Target, a hemerythrin HHE cation binding domain-containing protein from Alphaproteobacteria (possibly a single domain): MRGGERLQSGSAWEGGSRPDGGISKIGDACRSCLEQAIRKFETNHGRILTACEELEGLADGLPALPTNGSHLRLARRMGALLRDVHAEEEREILPVFASALGEEAVRDSVATLTEEHRTDEAFADEVCEVLMEWIAGERHHDAATLGYMLRGLFDNLRRHTARERDQLIGPACRRLASG

Starting binder, a nanobody: QVQLQESGGGLVQAGGSLRLSCAASGGNFDDLRMAWFRQAPGKAREFAAGISEDDGSTDYEDSVKGRFTISRDNAKNTMYLQMNSLKPEDTAVYYCAAFFKYRDPYTGKYTVKLYWGKGTQVTVSS

Predicted complex (target, then binder):
Amino acid sequence: MRGGERLQSGSAWEGGSRPDGGISKIGDACRSCLEQAIRKFETNHGRILTACEELEGLADGLPALPTNGSHLRLARRMGALLRDVHAEEEREILPVFASALGEEAVRDSVATLTEEHRTDEAFADEVCEVLMEWIAGERHHDAATLGYMLRGLFDNLRRHTARERDQLIGPACRRLASG
Amino acid sequence: QVQLQESGGGLVQAGGSLRLSCAASGGNFDDLRMAWFRQAPGKAREFAAGISEDDGSTDYEDSVKGRFTISRDNAKNTMYLQMNSLKPEDTAVYYCAAFFKYRDPYTGKYTVKLYWGKGTQVTVSS
Repeated sequence: MRGGERLQSGSAWEGGSRPDGGISKIGDACRSCLEQAIRKFETNHGRILTACEELEGLADGLPALPTNGSHLRLARRMGALLRDVHAEEEREILPVFASALGEEAVRDSVATLTEEHRTDEAFADEVCEVLMEWIAGERHHDAATLGYMLRGLFDNLRRHTARERDQLIGPACRRLASG
Repeated sequence: QVQLQESGGGLVQAGGSLRLSCAASGGNFDDLRMAWFRQAPGKAREFAAGISEDDGSTDYEDSVKGRFTISRDNAKNTMYLQMNSLKPEDTAVYYCAAFFKYRDPYTGKYTVKLYWGKGTQVTVSS
């Protein structure tokens, strides 16, 4: 574990005047880091959920393609978007949550979420490959197939972000509110 | 590889019920996102109902909501579509579809592929 806060909420200081190595609260610097990590998480969720709205609009309009060009942006950039978001989460955000909430307490959640990052990236690649073929006029898949693929992708991404909120952001916010 | 086999289609009177089954083999059924599509004569194939692989959440096309129920039995590797209050406009070939997730044991990379069944005919007479 990083030398994260080994201190839990400390009862010795609240019940007496004596410091000890008991449970401690998140210090001001650790609180600031966690709050920043929450904001980064939420900013990334916004980027993902905006893409989900575009995927849904694309699926709803098939066989017609959007006039605003969102299908082109999705086909070219969805994979990079997911990989950028997932890399930042794994490298910079999740470790802060693990330190603040306890490594053992979040270990299974982090492992499951990280595996979902890989499978969602692979799914996005497949969906975007088919979408690229559709855009190019190579209609190897009918509109029902592409639409189902698009819906599967945005459903997975929405569910993933909801799980991150429920398992990590929510607990972190409650920890910050209670000290 | 994943194979999907539909069964349970047939001829039924309007107002009647049928239960379709889709047996899956060749993959980990618990990891499959699955759906039923249908194709009426002279029409494009359309989504009817879907069920997620993780929490079993369901989604329905508006014209079948409240009449059709999708479910899965992971112990039997089978997805079902219970169709009640059938109407002549429900007449179609019904197709099972599934996403299969494969992890390459050499590279560790995931691949996600869509598979279709061959379809089963449902005919609703007036």

The site is almost entirely helical. Target residues A122, F123, A144, T145, Y148 and M149 form a largely nonpolar patch, bordered by polar and charged residues: E115, R118, T119, E126, D142, N156, R159 and R163.

The nanobody covers the patch with R33 and A35 of CDR1, F99, V112 and L114 of CDR3, and framework residues F37 and W116. Around the border, its D54 and D55 meet the target's arginines, its R45 pairs with target D142, and its Y110 reaches target E115. Numbering is sequential along each chain and follows no antibody scheme. All structures and outcomes here are computational predictions, not laboratory measurements.

## Mutant 1: R33K+A35E+D54S+L114F

Binder residues R33, A35 and L114 all rest against target Y148, while D54 forms salt bridges with target R159 and R163. With the four replacements, predicted affinity falls sharply, and no reliable binding arrangement emerges. A charge beside Y148, extra bulk at 114 or the lost acid could each be responsible.

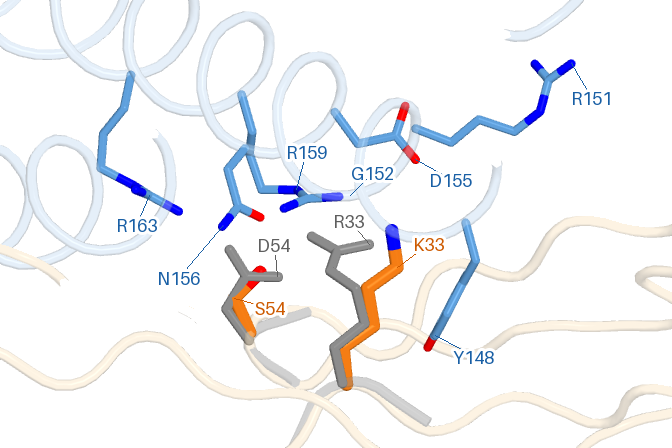
R33K and D54S overlaid on the earlier pose near target Y148, N156, R159 and R163, with old side chains gray, new ones orange and target residues blue. Throughout, dashed lines are the polar contacts of just the one model drawn; the text goes by what most predictions agree on, which may be fewer bonds.

## Mutant 2: T111V

T111 in CDR3 only grazes target A122. Exchanging its hydroxyl for a methyl group is expected to reduce affinity, and the nanobody's placement becomes uncertain. So faint a contact explains little, although the hydroxyl may help shape the loop.

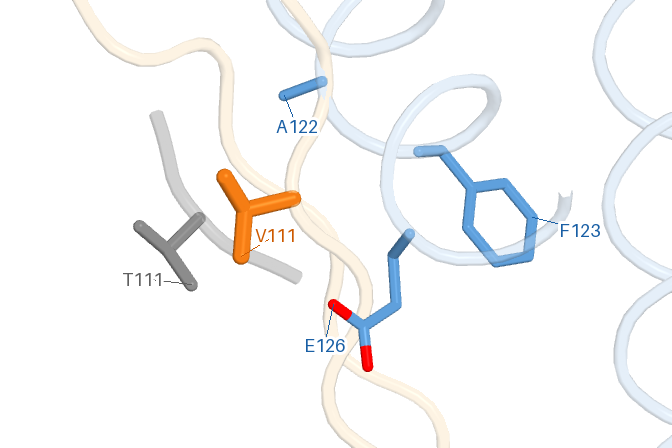
T111V overlaid on the earlier pose, with target A122, F123 and E126.

## Mutant 3: R33N+D55G+A97S+Y110D

In the starting design, R33 hydrogen-bonds to target N156, D55 pairs with target R159, and A97 brushes target Y148. Y110 hydrogen-bonds to target E115 and lies against R118 and T119. Predicted affinity drops steeply, leaving no well-defined complex. An aspartate at 110 might repel E115, but too many interactions change together to blame one.

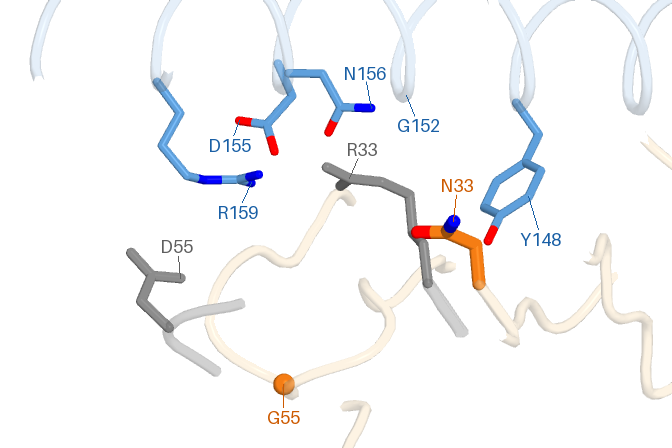
R33N and D55G near target Y148, N156 and R159.

## Mutant 4: L114W

Binder L114 sits against target T145 and Y148. Tryptophan here is expected to reduce affinity greatly. The mutant cannot be placed with confidence, and the likeliest explanation is that a rigid double ring does not fit the space leucine occupies.

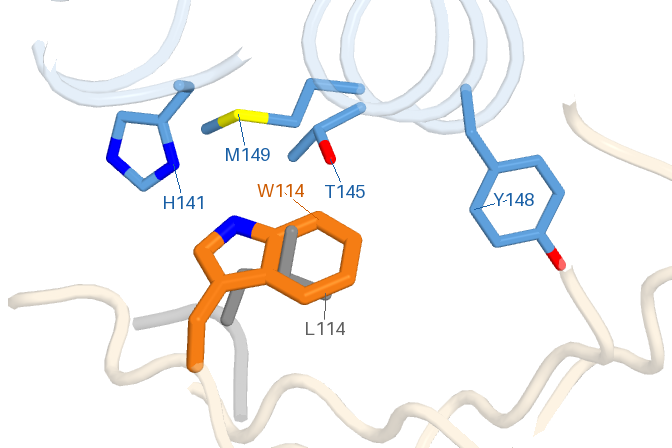
L114W beside target T145, Y148 and M149.

## Mutant 5: V112Q

V112 of CDR3 contacts target A122 and F123. The replacement brings a large fall in predicted affinity, with no dependable pose. Glutamine is longer and more polar than valine, and this nonpolar surface probably cannot repay its amide for the loss of surrounding water.

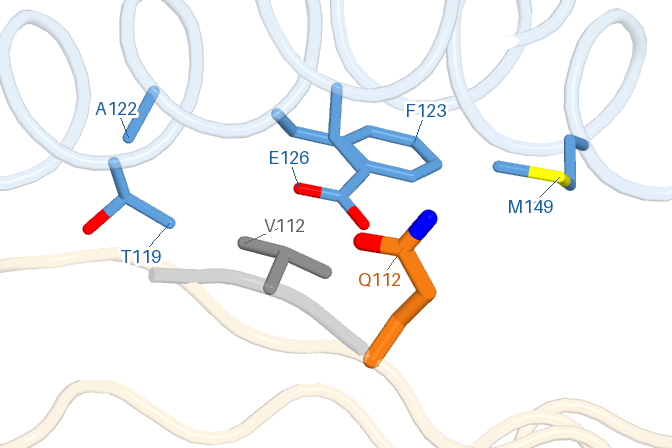
V112Q with target A122, F123 and M149.

## Mutant 6: K113R

Binder K113 makes only marginal contact with target E126. Arginine keeps the positive charge, yet predicted affinity falls a long way and the binding mode is unresolved. The contacts do not explain this. The starting sequence remains the best design so far.

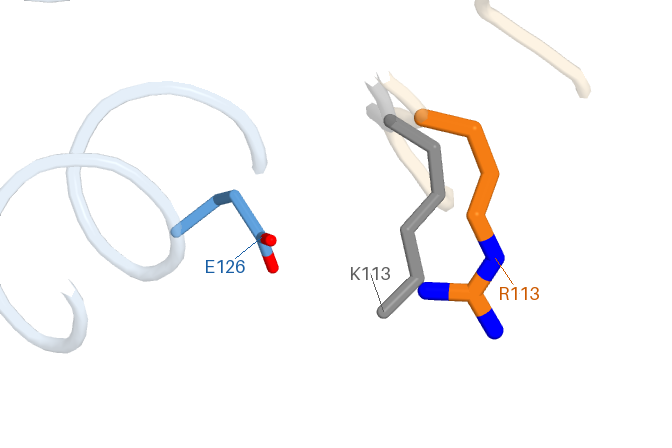
K113R and target E126.

## Mutant 7: D31I

D31 in CDR1 has no consistent contact with the target. With isoleucine in its place, predicted affinity rises sharply, making this the best design so far.

I31 has no steady contact either, but other binder residues do change. L32 now meets target T119, R33 reaches target F123, and K101 forms a salt bridge with target E115. Meanwhile Y110 leaves target T119, and L114 leaves target T145. The benefit therefore seems indirect, perhaps arising from a change in how CDR1 settles.

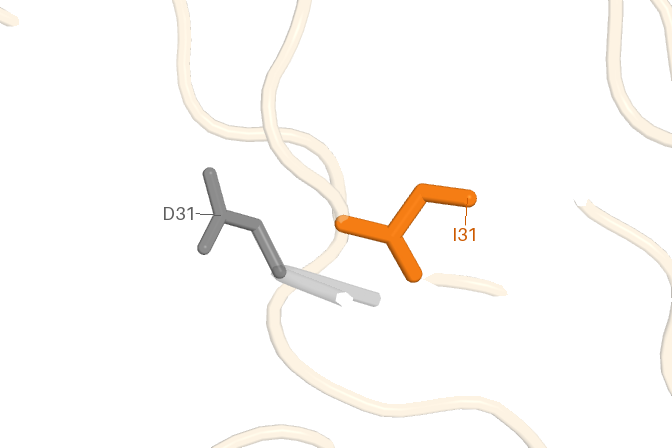
D31I, with no target residue close enough to draw.

## Mutant 8: L32N+S52L+D55N+F99H

In the D31I design, L32 touches target T119, S52 skims target R159, and D55 pairs with that arginine. F99 lies among target F123, Y148 and M149. This combination is expected to reduce affinity.

H99 keeps the same partners, N32 hydrogen-bonds to target N156, and L52 leans on R159. However, the salt bridges from binder positions 55 and 101 disappear. Those losses, along with a more polar ring at 99, plausibly outweigh the new contacts.

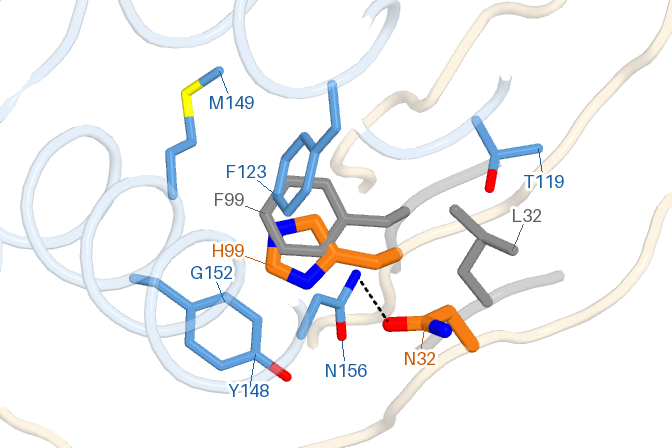
F99H and L32N among target T119, F123, Y148, M149 and N156.

## Mutant 9: F99I+K101D

Binder F99 occupies the nonpolar patch, while K101 pairs with target E115 and hydrogen-bonds to T119. Predicted affinity falls heavily, and no convincing pose is found. Putting an acid opposite E115 is a natural suspect, though the branched isoleucine may also fit poorly.

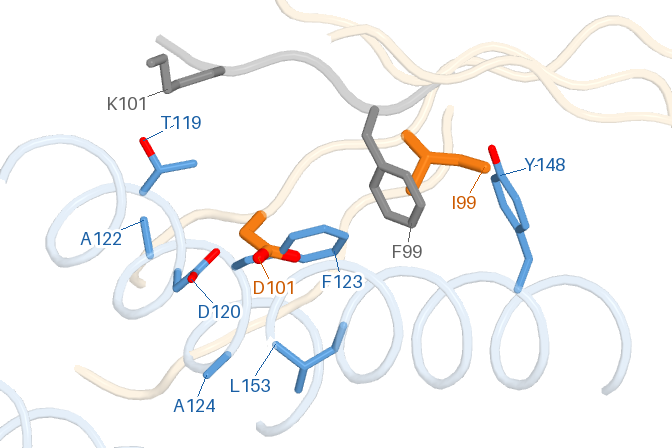
F99I and K101D overlaid on the earlier pose near target T119, F123 and Y148.

## Mutant 10: Y110N+K113E

Y110 contacts target E115 and R118, and in the best design so far K113 forms a salt bridge with target E126. The two replacements are expected to reduce affinity severely. No trustworthy structure results, but asparagine probably lacks tyrosine's reach, and glutamate could turn attraction to E126 into repulsion.

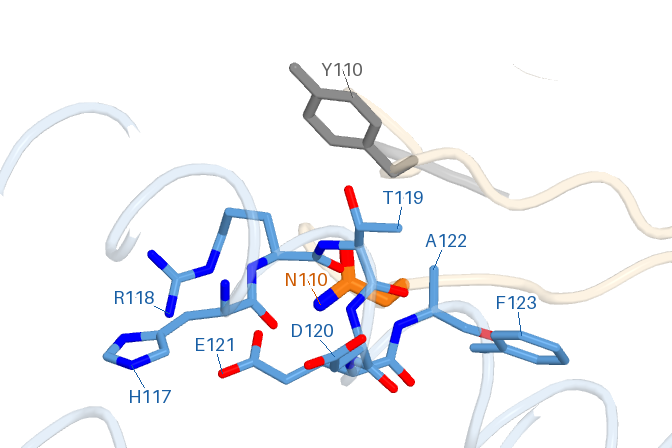
Y110N overlaid on the earlier pose beside target R118, T119 and A122.

## Mutant 11: D30R+R33S+S52N+K101R

Binder D30 has no regular partner, S52 grazes target R159, and K101 engages target E115 and T119. R33 contacts target F123, G152, D155 and N156, but sits close to the like-charged R159. Predicted affinity rises, and all four replacements join D31I in the best design so far.

R30 forms a salt bridge with E115, while R101 preserves the lysine's interactions. S33 hydrogen-bonds to target Y148, N52 rests on R159, and binder L32 gains contact with F123. Better charge matching is a reasonable interpretation, since positive charge is added near an acid and removed near an arginine. The individual contributions cannot be separated.

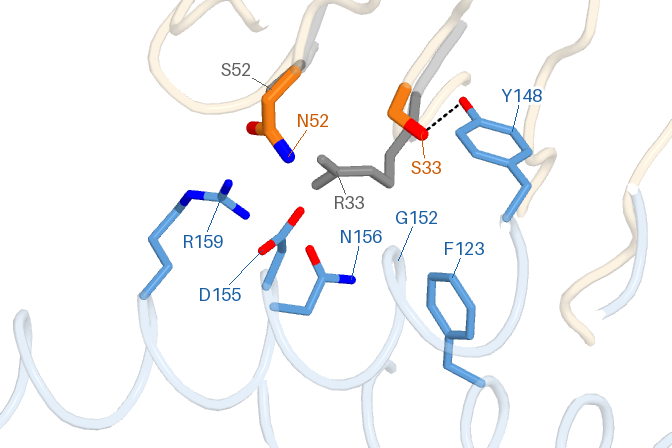
R33S and S52N with target Y148, D155, N156 and R159.

## Mutant 12: F99Y+T107I

F99 still nestles against target F123, Y148 and M149, whereas binder T107 has no stable target contact. A steep decline in predicted affinity follows, without a reliable pose. Tyrosine's hydroxyl may be hard to bury in the patch, or isoleucine at 107 may disturb CDR3.

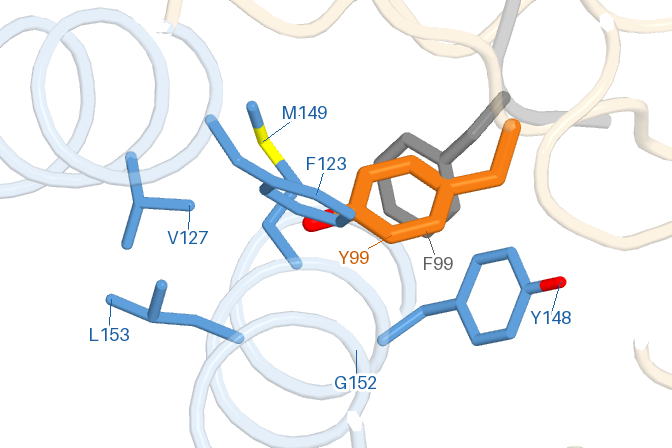
F99Y overlaid on the earlier pose among target F123, Y148 and M149.

## Mutant 13: F99S

Here only F99 changes, giving up the ring that touches target F123, Y148 and M149. Serine is expected to reduce affinity. S99 scarcely reaches Y148, and binder L32 loses F123, although W116 picks up target A144. A small polar side chain probably leaves the patch underfilled.

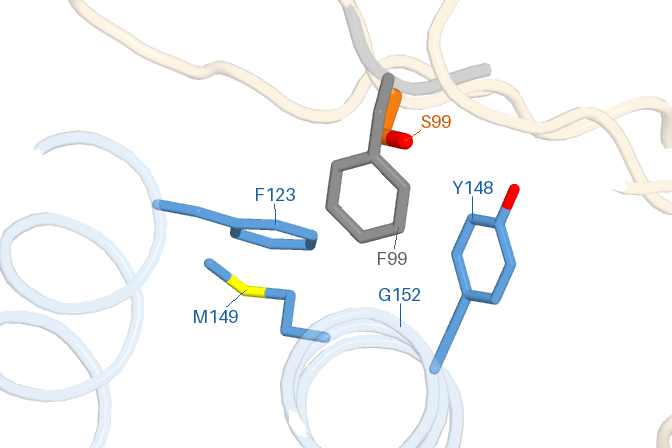
F99S facing target F123, Y148 and M149.

## Mutant 14: L32Y+D55G+F99H+Y110I

Binder L32 touches target T119 and F123, D55 pairs with target R159, F99 covers the patch, and Y110 hydrogen-bonds to target E115. Predicted affinity falls far below that of the best design so far, and the complex is poorly defined. Glycine cannot keep the salt bridge, nor isoleucine the side-chain hydrogen bond, so several losses may add up.

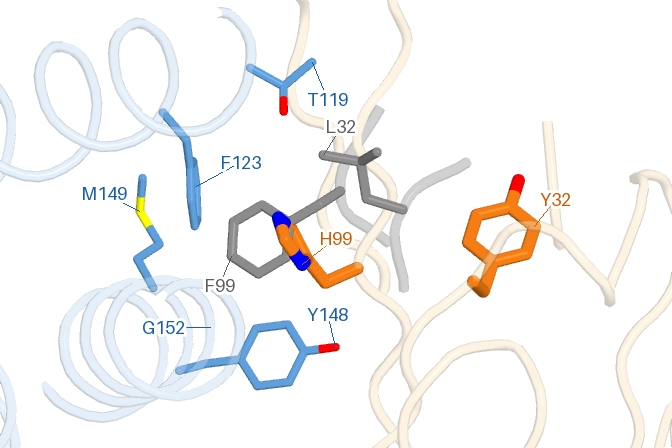
F99H and L32Y near target T119, F123, Y148 and M149.

## Mutant 15: L32V+N52S

Binder L32 spans target T119 and F123, and N52 lies against target R159. Shortening both side chains lowers predicted affinity. V32 retains only F123, while S52 hydrogen-bonds to R159. The lost packing may be worth more than the new bond, though either replacement could dominate.

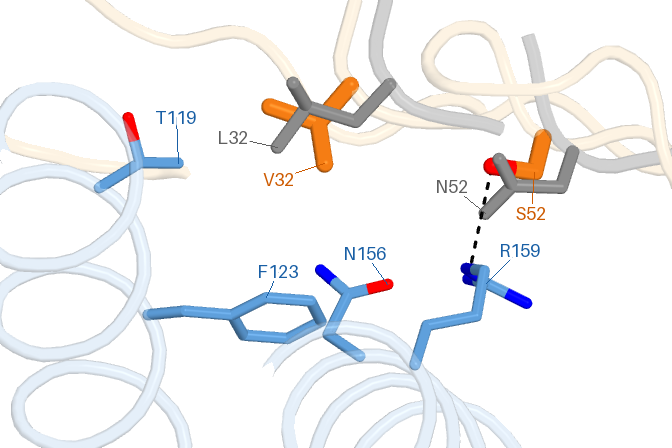
L32V and N52S with target T119, F123, N156 and R159.

## Mutant 16: F99L+F100I

F99 contacts target F123, Y148 and M149, while its neighbour F100 has no lasting target contact. Together these replacements are expected to enhance affinity, and both are carried forward.

L99 keeps the same partners, and I100 stays off the interface. Framework F47 now reaches Y148, although binder L32, N52 and Y110 lose packing against target F123, R159 and T119, respectively. Leucine may preserve nonpolar coverage while letting the nanobody seat differently, or I100 may reshape the loop.

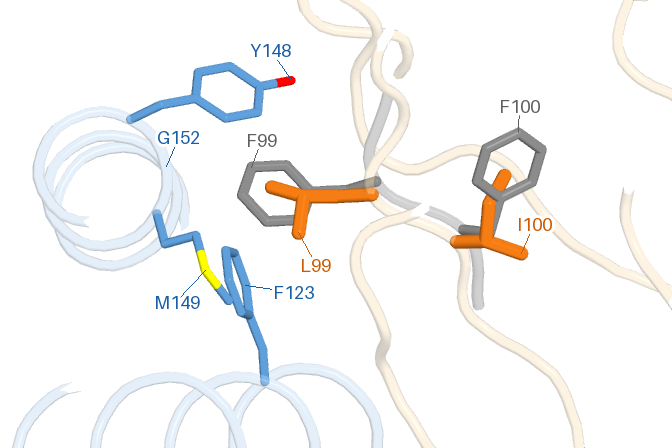
F99L and F100I near target F123, Y148 and M149.

## Mutant 17: S33A+S57I+R101H+Y110M

Binder S33, R101 and Y110 hydrogen-bond to target Y148, T119 and E115, respectively, and S57 lightly touches target R159. Predicted affinity falls sharply.

Those hydrogen bonds all vanish. H101 still rests on T119, but A33 merely brushes Y148, M110 just reaches target A122, and I57 has no steady partner. Binder L99 also loses target M149. The polar contacts probably help hold the loops over the patch.

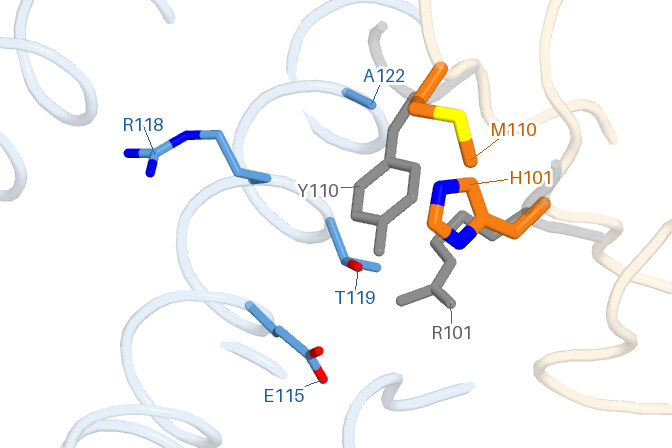
Y110M and R101H with target E115, R118, T119 and A122.

## The resulting design

Mutant 16 is the best overall, with a confidently modelled interface and much higher predicted affinity than the start. It carries D30R+D31I+R33S+S52N+F99L+F100I+K101R.

Its sequence: QVQLQESGGGLVQAGGSLRLSCAASGGNFRILSMAWFRQAPGKAREFAAGINEDDGSTDYEDSVKGRFTISRDNAKNTMYLQMNSLKPEDTAVYYCAALIRYRDPYTGKYTVKLYWGKGTQVTVSS

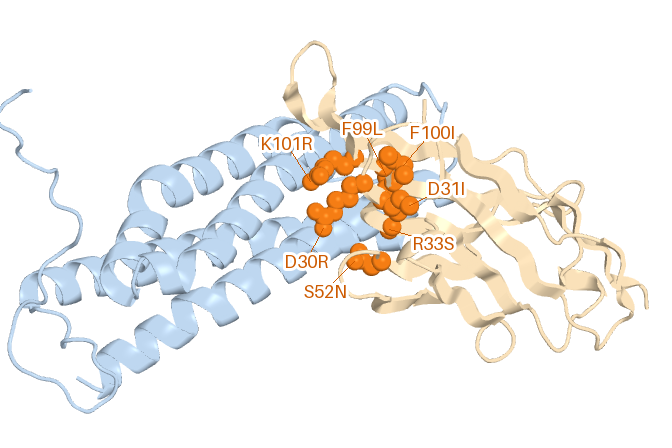
The whole final complex, with the target pale blue, the binder pale orange and side chains that differ from the start as orange spheres.

## What this target wants from a binder

The predictions favor well-fitted nonpolar side chains over the patch around target F123 and Y148. Binder L99, V112 and L114 supply them, supported by A35, F37, F47 and W116. Both size and polarity appear to matter: serine at 99, glutamine at 112 and tryptophan at 114 each lower predicted affinity on their own.

At the border, the predictions favor complementary charges and hydrogen bonds. Binder D54 and D55 face target R159, with D54 also reaching R163, while binder R45 and K113 pair with target D142 and E126. Binder S33, N52, R101 and Y110 hydrogen-bond to target Y148, N156, T119 and E115, respectively, and L32 adds packing at T119. Mutants that reverse these charges or strip away these bonds fare poorly, although that evidence comes from combined replacements.

Loop residues with little or no target contact matter too. Isoleucine is strongly favored over aspartate at 31, whereas the seemingly mild T111V and K113R are both replacements that the predictions advise against.